# Mutations in a minibinder designed against a peptidase M15C domain

The target is a peptidase M15C domain-containing protein from a Desulfobacterales bacterium.

Target sequence: MPTLQGFQPSLTERDMIRLATCDVKLQMLIAKVAKLTPLMVIWGFRSKAEQTEIVETGVRALPWPKSKHNHMIDGEPCSQAVDLGILPLVWKNEQHWRVLASYVWQESIRAKVGLKWLGHLDDYGHFELT

Starting binder sequence: SAEEKLKEAFGFSDEDLDEIIEAVKSGLSEDELKKKFNKIEGPAEKQVAILDFLFERFGDDFEKGKLSEKSLEALSEIISILLKKIREQ

Modelled complex:
Amino acid sequence: MPTLQGFQPSLTERDMIRLATCDVKLQMLIAKVAKLTPLMVIWGFRSKAEQTEIVETGVRALPWPKSKHNHMIDGEPCSQAVDLGILPLVWKNEQHWRVLASYVWQESIRAKVGLKWLGHLDDYGHFELT
Amino acid sequence: SAEEKLKEAFGFSDEDLDEIIEAVKSGLSEDELKKKFNKIEGPAEKQVAILDFLFERFGDDFEKGKLSEKSLEALSEIISILLKKIREQ
């Protein structure tokens, strides 16, 4: 059977570890989306070290702890943002990114979870709770 | 803008776009939405452009909780119809 036609809509262990660092609303939402379309989880929570490194490499990112990726509750990771990747990860495939974003938006509407997508800033995989 | 793309690349009129906006705001039923949106022919790129238009027009209102229950139901159904069309290509 062709592997592209045999998509298995489940997150990898690495994806689940990353997703588990997010707010439960994001966890539930993205788990549902993963059953509908292929995706990977690139970032959930980002530590101070990780956030600082991103800022220092010249990427336009907020300094720790101002990013939604840096949110914590009671000293535990609880990211208010998630960065997703399309599969295969082809950064310039804008149509695929927008299809992924549409699946996320549909599920956020159904679950009544307010989300903001940063696709207008060419950050096509970034979704954050409002 | 997605509005400009729909007009320039896919021939949408202002009236066509207003009709899409009103379908969401009035909260058309599932059957009404299927009749209206299933007839929109064209490649996946056209369906994606309509999705982009919906993001641009309603995304902020959704984020701020300003959409009625009927509008949310309609928007979700429209997205579902368009995604189905994209998958079937």

All structures and outcomes described here are predictions from a model, and none has been checked by experiment.

(1) Methionine in place of binder Ile86 gives a large predicted loss against the starting design. Both side chains reach from helix 6 of the binder to target Val99, so the contacts do not explain the result. The compact, branched isoleucine may fit there better than a longer, more flexible chain. The starting sequence remains the working design.

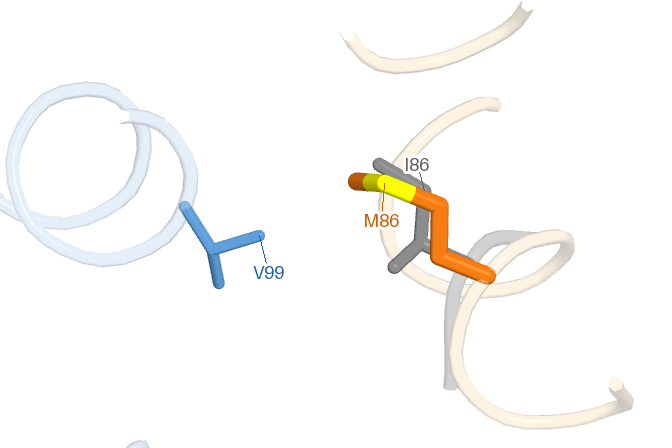
Methionine (new side chain, orange) in place of Ile86 (old side chain, gray), with target Val99 (blue). These views use one predicted model apiece and draw its polar contacts as dashes; only those that persist from model to model count as bonds in the text.

(2) With arginine in place of Glu63, in binder helix 5, the predicted loss is large. The glutamate lies against target Leu115, Lys116 and Thr130 and shares a backbone hydrogen bond with Thr130. Arginine keeps only the first two contacts, and binder Phe58 leaves target Trp105. A positive charge beside Lys116 is a plausible cause. Glu63 stays.

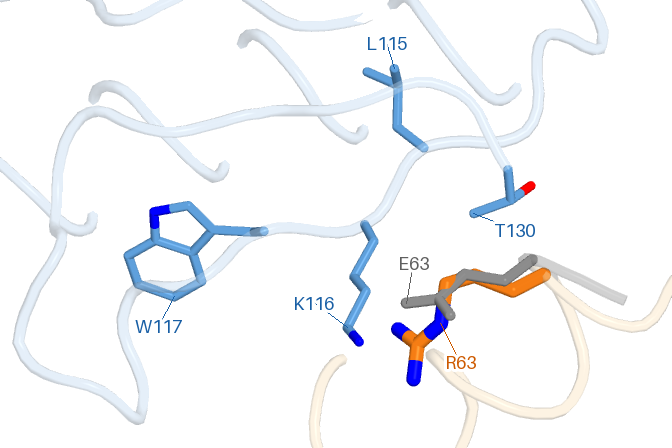
Arginine in place of Glu63, with target Leu115, Lys116, Trp117 and Thr130.

(3) Lysine in place of Leu72, in binder helix 6, produces a predicted loss. Leucine rests on target Ile109, which lysine only grazes. Binder Ser76 picks up contact with Ile109, but Phe58 again loses target Trp105. A charged group is probably unwelcome next to this nonpolar residue, and the mutation is dropped.

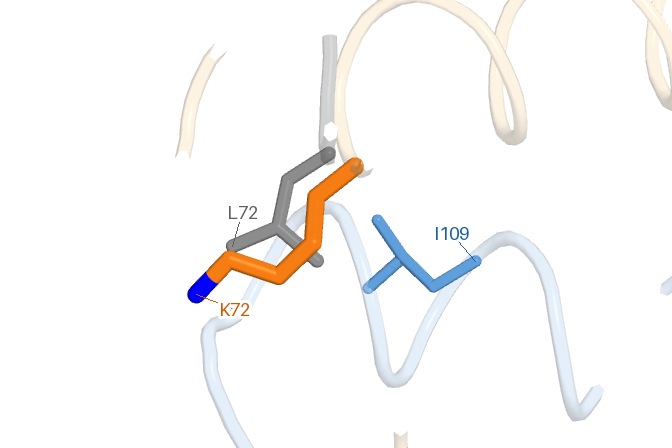
Lysine in place of Leu72, with target Ile109.

(4) Lysine in place of binder Glu63 results in a predicted loss. The hydrogen bond with target Thr130 and the packing against Lys116 disappear, leaving faint contact with Leu115 and Thr130. Binder Phe58 also separates from target Trp105. Together with variant 2, this suggests that the site disfavors positive charge, and the working design is unchanged.

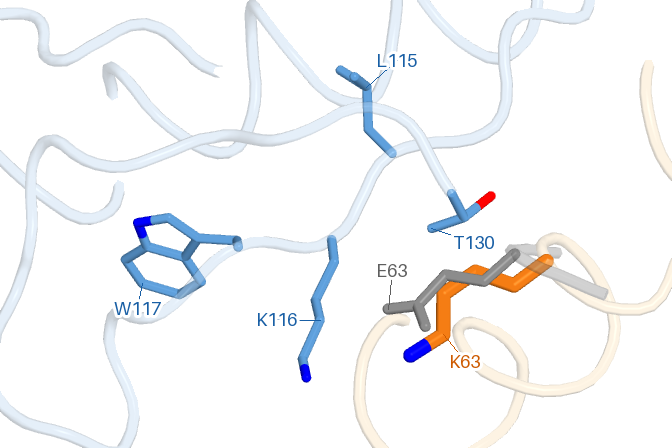
Lysine in place of Glu63, with target Leu115, Lys116, Trp117 and Thr130.

(5) Aspartate in place of Glu45, in binder helix 4, yields a predicted gain. The mutation keeps the negative charge and shortens the side chain by one carbon. Either residue only brushes target Gln95, and elsewhere binder Arg87 loses its hydrogen bond to target Tyr103, so the contacts offer no explanation. This variant becomes the working design.

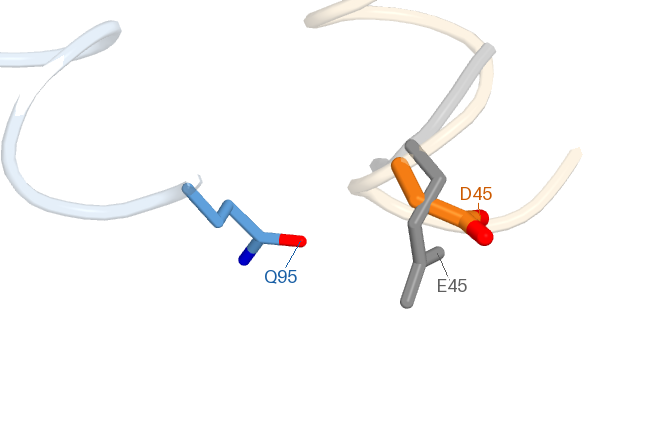
Aspartate in place of Glu45, with target Gln95.

(6) Glutamine in place of binder Leu72 leaves the prediction essentially unchanged. Like lysine, it gives up most of the contact with target Ile109, which binder Ser76 now reaches. A backbone hydrogen bond with target Gln106 passes from Ser76 to binder Ser80. The leucine's packing thus seems dispensable, and the loss in variant 3 more likely reflects charge. The working design keeps Leu72.

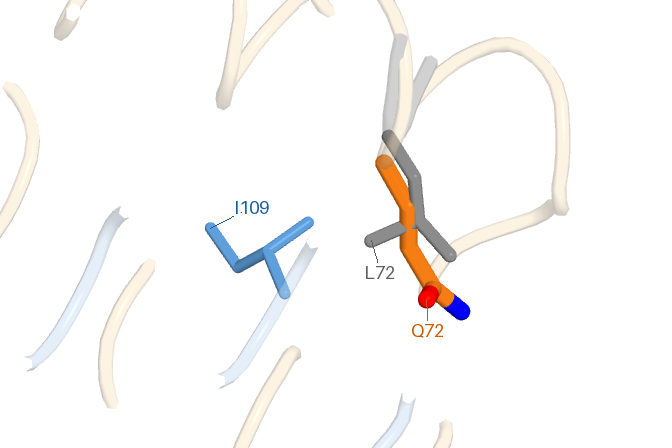
Glutamine in place of Leu72, with target Ile109.

(7) A predicted gain follows from tyrosine in place of Phe55, in binder helix 4. The ring still lies against target Trp105 and Trp117, and the added hydroxyl forms a hydrogen bond to the backbone of Trp117, in a strand. Adding a polar bond while preserving aromatic packing may account for the gain, although the bond does not persist in later models. Tyr55 joins Asp45 in the working design.

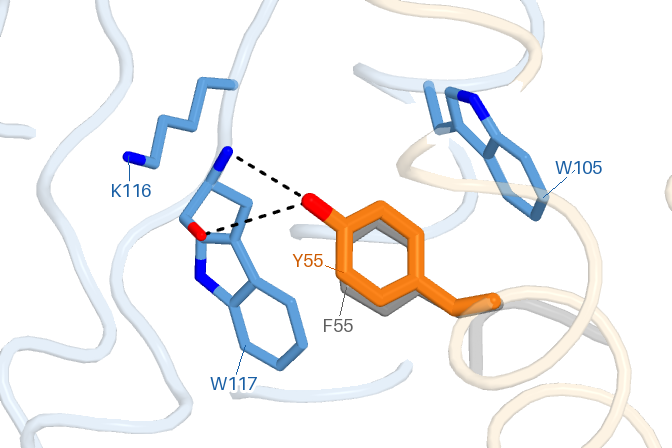
Tyrosine in place of Phe55, with target Trp105, Lys116 and Trp117.

(8) Arginine in place of both Val48 and Leu54, in binder helix 4, brings a large predicted loss. Valine had contacted target Gln95 and Arg98, and leucine target Trp105. The variant cannot be placed reliably on the target, so its contacts are unknown. Repulsion from Arg98 and burial of bulky, charged groups are both plausible, but the two mutations cannot be judged separately. Neither is kept.

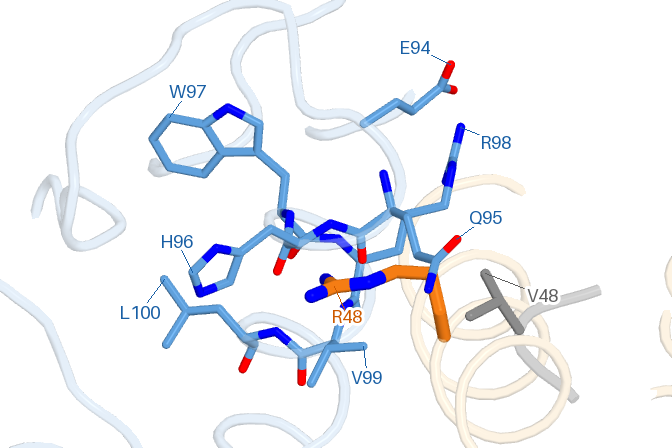
Arginine in place of Val48, with the variant laid onto the earlier design's pose and target Glu94 through Leu100 drawn.

(9) Aspartate in place of binder Phe62, together with alanine in place of Ser76, gives a predicted gain. Phe62, in helix 5, had covered target Trp105, Ser108 and Ile109, whereas aspartate makes no lasting contact. Ala76, in helix 6, trades the serine's hydrogen bonds with target Gln106 and Arg110 for nonpolar packing against Ile109.

Nearby, binder Asp61 now touches and hydrogen-bonds to target Thr130, while binder Glu63 stops packing against Lys116 and Thr130. Binder Ser80 gains a backbone hydrogen bond with Gln106. The gain may come from this rearrangement as a whole and cannot be assigned to either mutation. Both enter the working design.

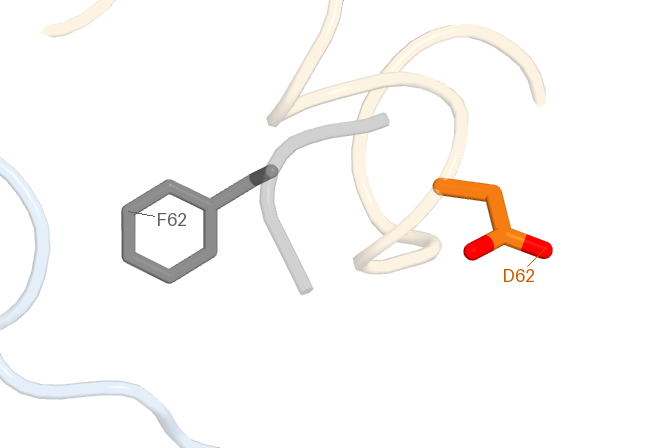
Aspartate in place of Phe62, with the old binder laid onto the new pose and no target residue close enough to be drawn.

(10) Combining leucine in place of binder Tyr55 with glutamine in place of Arg87 causes a large predicted loss. Leucine still reaches target Trp105 and Trp117. Glutamine, near the end of helix 6, forms a hydrogen bond to target Tyr103, which arginine had only skimmed. However, binder Leu72 loses target Ile109, and binder Leu83 and Ile86 both lose target Val99. Helix 6 appears less well seated, though either mutation could be responsible, and both are discarded.

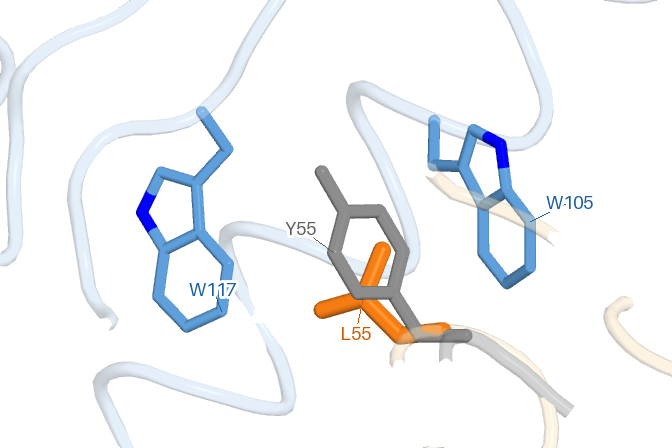
Leucine in place of Tyr55, with target Trp105 and Trp117.

(11) For tryptophan in place of binder Arg87, the outcome is a predicted loss. The arginine's marginal contact with target Tyr103 gives way to packing against target Trp91. The new contact does not explain the loss, but a large aromatic group may be poorly suited to this edge of the interface. Arg87 is retained.

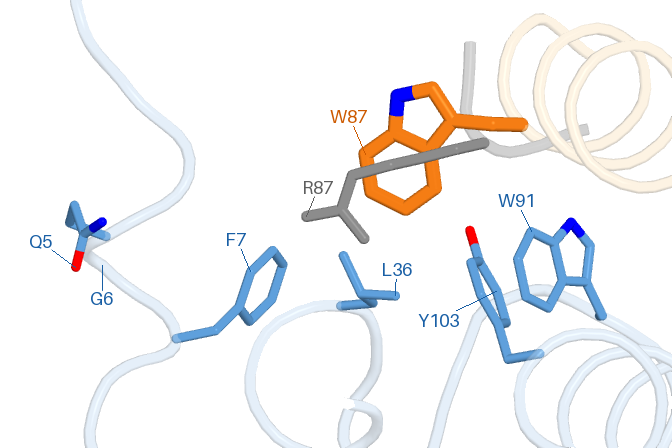
Tryptophan in place of Arg87, with target Gln5, Gly6, Phe7, Leu36, Trp91 and Tyr103.

(12) Tyrosine in place of Leu75, in binder helix 6, leads to a predicted loss. It preserves the leucine's contacts with target Trp105 and Ile109 and adds a hydrogen bond to Trp105, but binder Leu54 no longer reaches that tryptophan. The larger ring may crowd the nonpolar cluster around Trp105, at a cost the new bond does not repay. Leu75 stays.

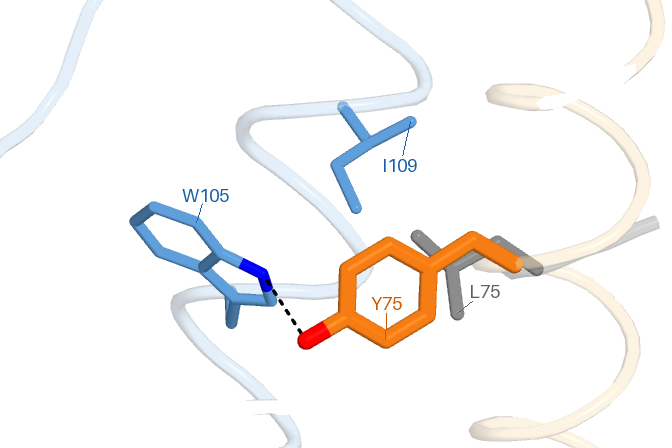
Tyrosine in place of Leu75, with target Trp105 and Ile109.

(13) Glutamate in place of binder Asp45 and serine in place of Ala76, which restore two starting residues, give a predicted loss. Glutamate packs against target Gln95 and shares a backbone hydrogen bond with it. Serine gives up target Ile109 and regains its bonds with Gln106 and Arg110. Binder Ser80 exchanges its backbone bond with Gln106 for other hydrogen bonds to the same two target residues.

These extra polar contacts may do little more than replace bonds to water. The result agrees with the preference for aspartate in variant 5, but does not isolate the effect at position 76. Asp45 and Ala76 remain.

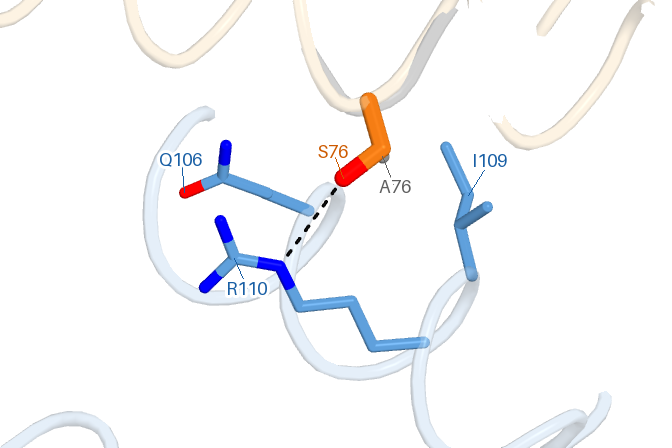
Serine in place of Ala76, with target Gln106, Ile109 and Arg110.

(14) Glutamate in place of Ile79, in binder helix 6, incurs a large predicted loss. Isoleucine sits against target Ser102, Trp105 and Gln106, at the middle of the target helix. With glutamate, the model finds no dependable binding arrangement. Burying a carboxylate here without a countercharge is probably costly, and the mutation is not adopted.

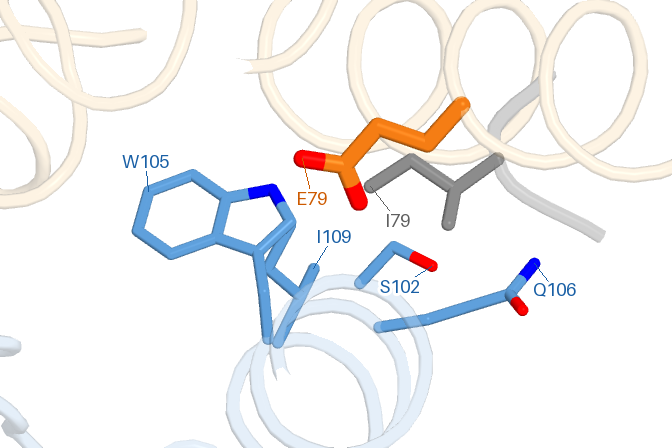
Glutamate in place of Ile79, with target Ser102, Trp105, Gln106 and Ile109.

(15) A large predicted loss accompanies phenylalanine in place of binder Leu75. The ring keeps target Ile109 but loses Trp105, as does binder Leu54. Both aromatic residues tried here cost Leu54 that contact, which suggests a space sized for leucine. Tyrosine may suffer less because it still packs against and bonds to Trp105. The working design is unchanged.

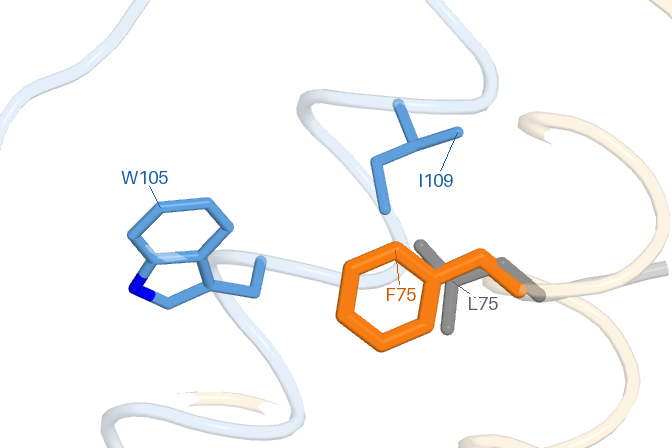
Phenylalanine in place of Leu75, with target Trp105 and Ile109.

(16) Tyrosine in place of Ser80 and methionine in place of Leu83, both in binder helix 6, together produce a large predicted loss. Tyrosine keeps the backbone hydrogen bond with target Gln106 and adds packing against it. Methionine touches the same target residues as leucine: Val99, Ser102 and Tyr103. The only contact lost is the packing of binder Asp61 against target Thr130, which hardly explains so large an effect. Neither mutation can be singled out, and neither is kept.

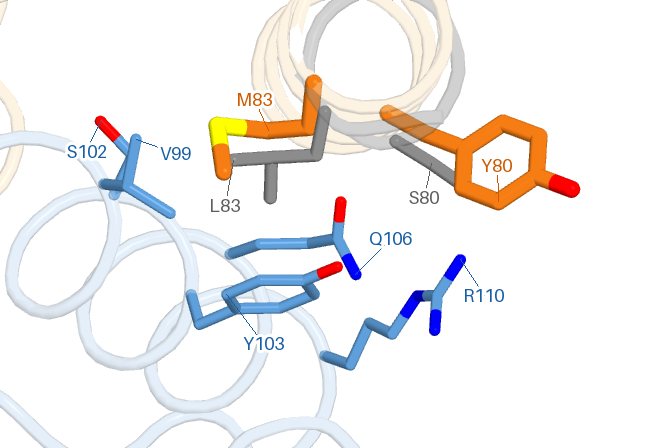
Tyrosine in place of Ser80 and methionine in place of Leu83, with target Val99, Ser102, Tyr103, Gln106 and Arg110.

(17) Tyrosine in place of binder Arg87 registers a predicted loss. Its ring packs against target Tyr103, which arginine scarcely reaches. As with tryptophan, added aromatic contact does not help, perhaps because a flexible, charged side chain better suits the end of the helix. Arg87 stays.

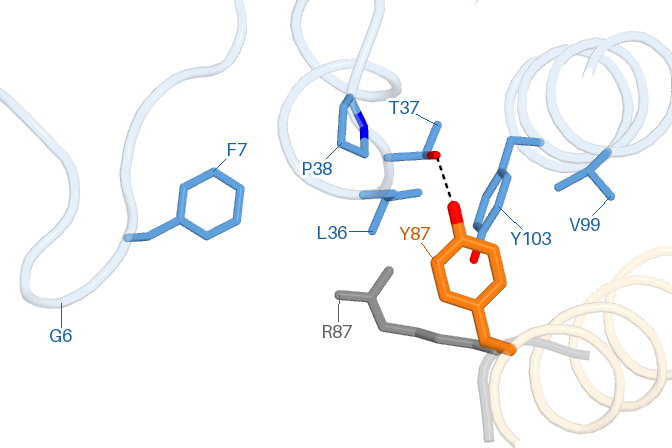
Tyrosine in place of Arg87, with target Gly6, Phe7, Leu36, Thr37, Pro38, Val99 and Tyr103.

The best design overall is variant 9, which carries Asp45, Tyr55, Asp62 and Ala76. It shows a large predicted gain over the starting design, and its interface is modelled with confidence.

Final binder sequence: SAEEKLKEAFGFSDEDLDEIIEAVKSGLSEDELKKKFNKIEGPADKQVAILDFLYERFGDDDEKGKLSEKSLEALAEIISILLKKIREQ

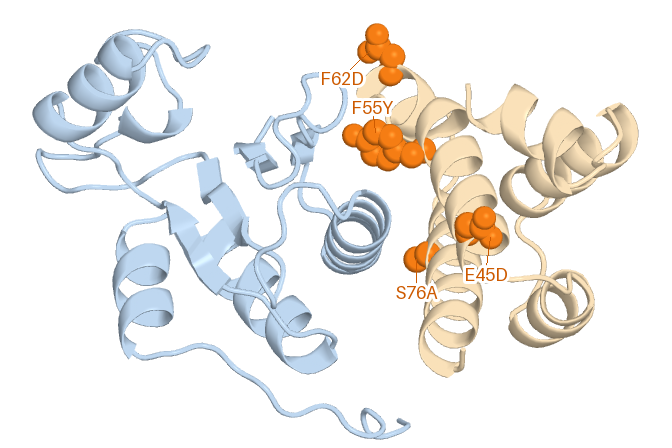
The final complex, with the target in pale blue, the binder in pale orange and the side chains that differ from the start as orange spheres.

The predictions favor a binder that lays closely fitted nonpolar side chains along the target helix from Gln95 to Arg110. Target Trp105 is the hub, surrounded by binder Leu54, Tyr55, Phe58, Leu75 and Ile79. Tyrosine is preferred to phenylalanine at position 55, where it also meets target Trp117. Position 75 favors leucine over aromatic rings, position 79 isoleucine over glutamate, and position 86, against target Val99, isoleucine over methionine. Binder Val48, Leu51 and Leu83 extend this surface, while Ala76 and Leu72 cover target Ile109, although position 72 tolerates neutral glutamine.

Around this core, the favored design uses acidic side chains. Binder Asp52 and Glu69 form salt bridges with target Arg98 and Lys112, respectively, and binder Asp61 hydrogen-bonds to target Thr130. Aspartate is favored at position 45 and, in combination with Ala76, at position 62, though neither makes a firm contact.

The predictions argue against positive charge at binder positions 63 and 72, arginine at 48 and 54 together, and aromatic residues at 75 or 87. They also disfavor Leu55 paired with Gln87, and Tyr80 paired with Met83. On this target, an extra contact or hydrogen bond is no assurance of a predicted gain, and preserving the fit around Trp105 and Val99 appears to matter more.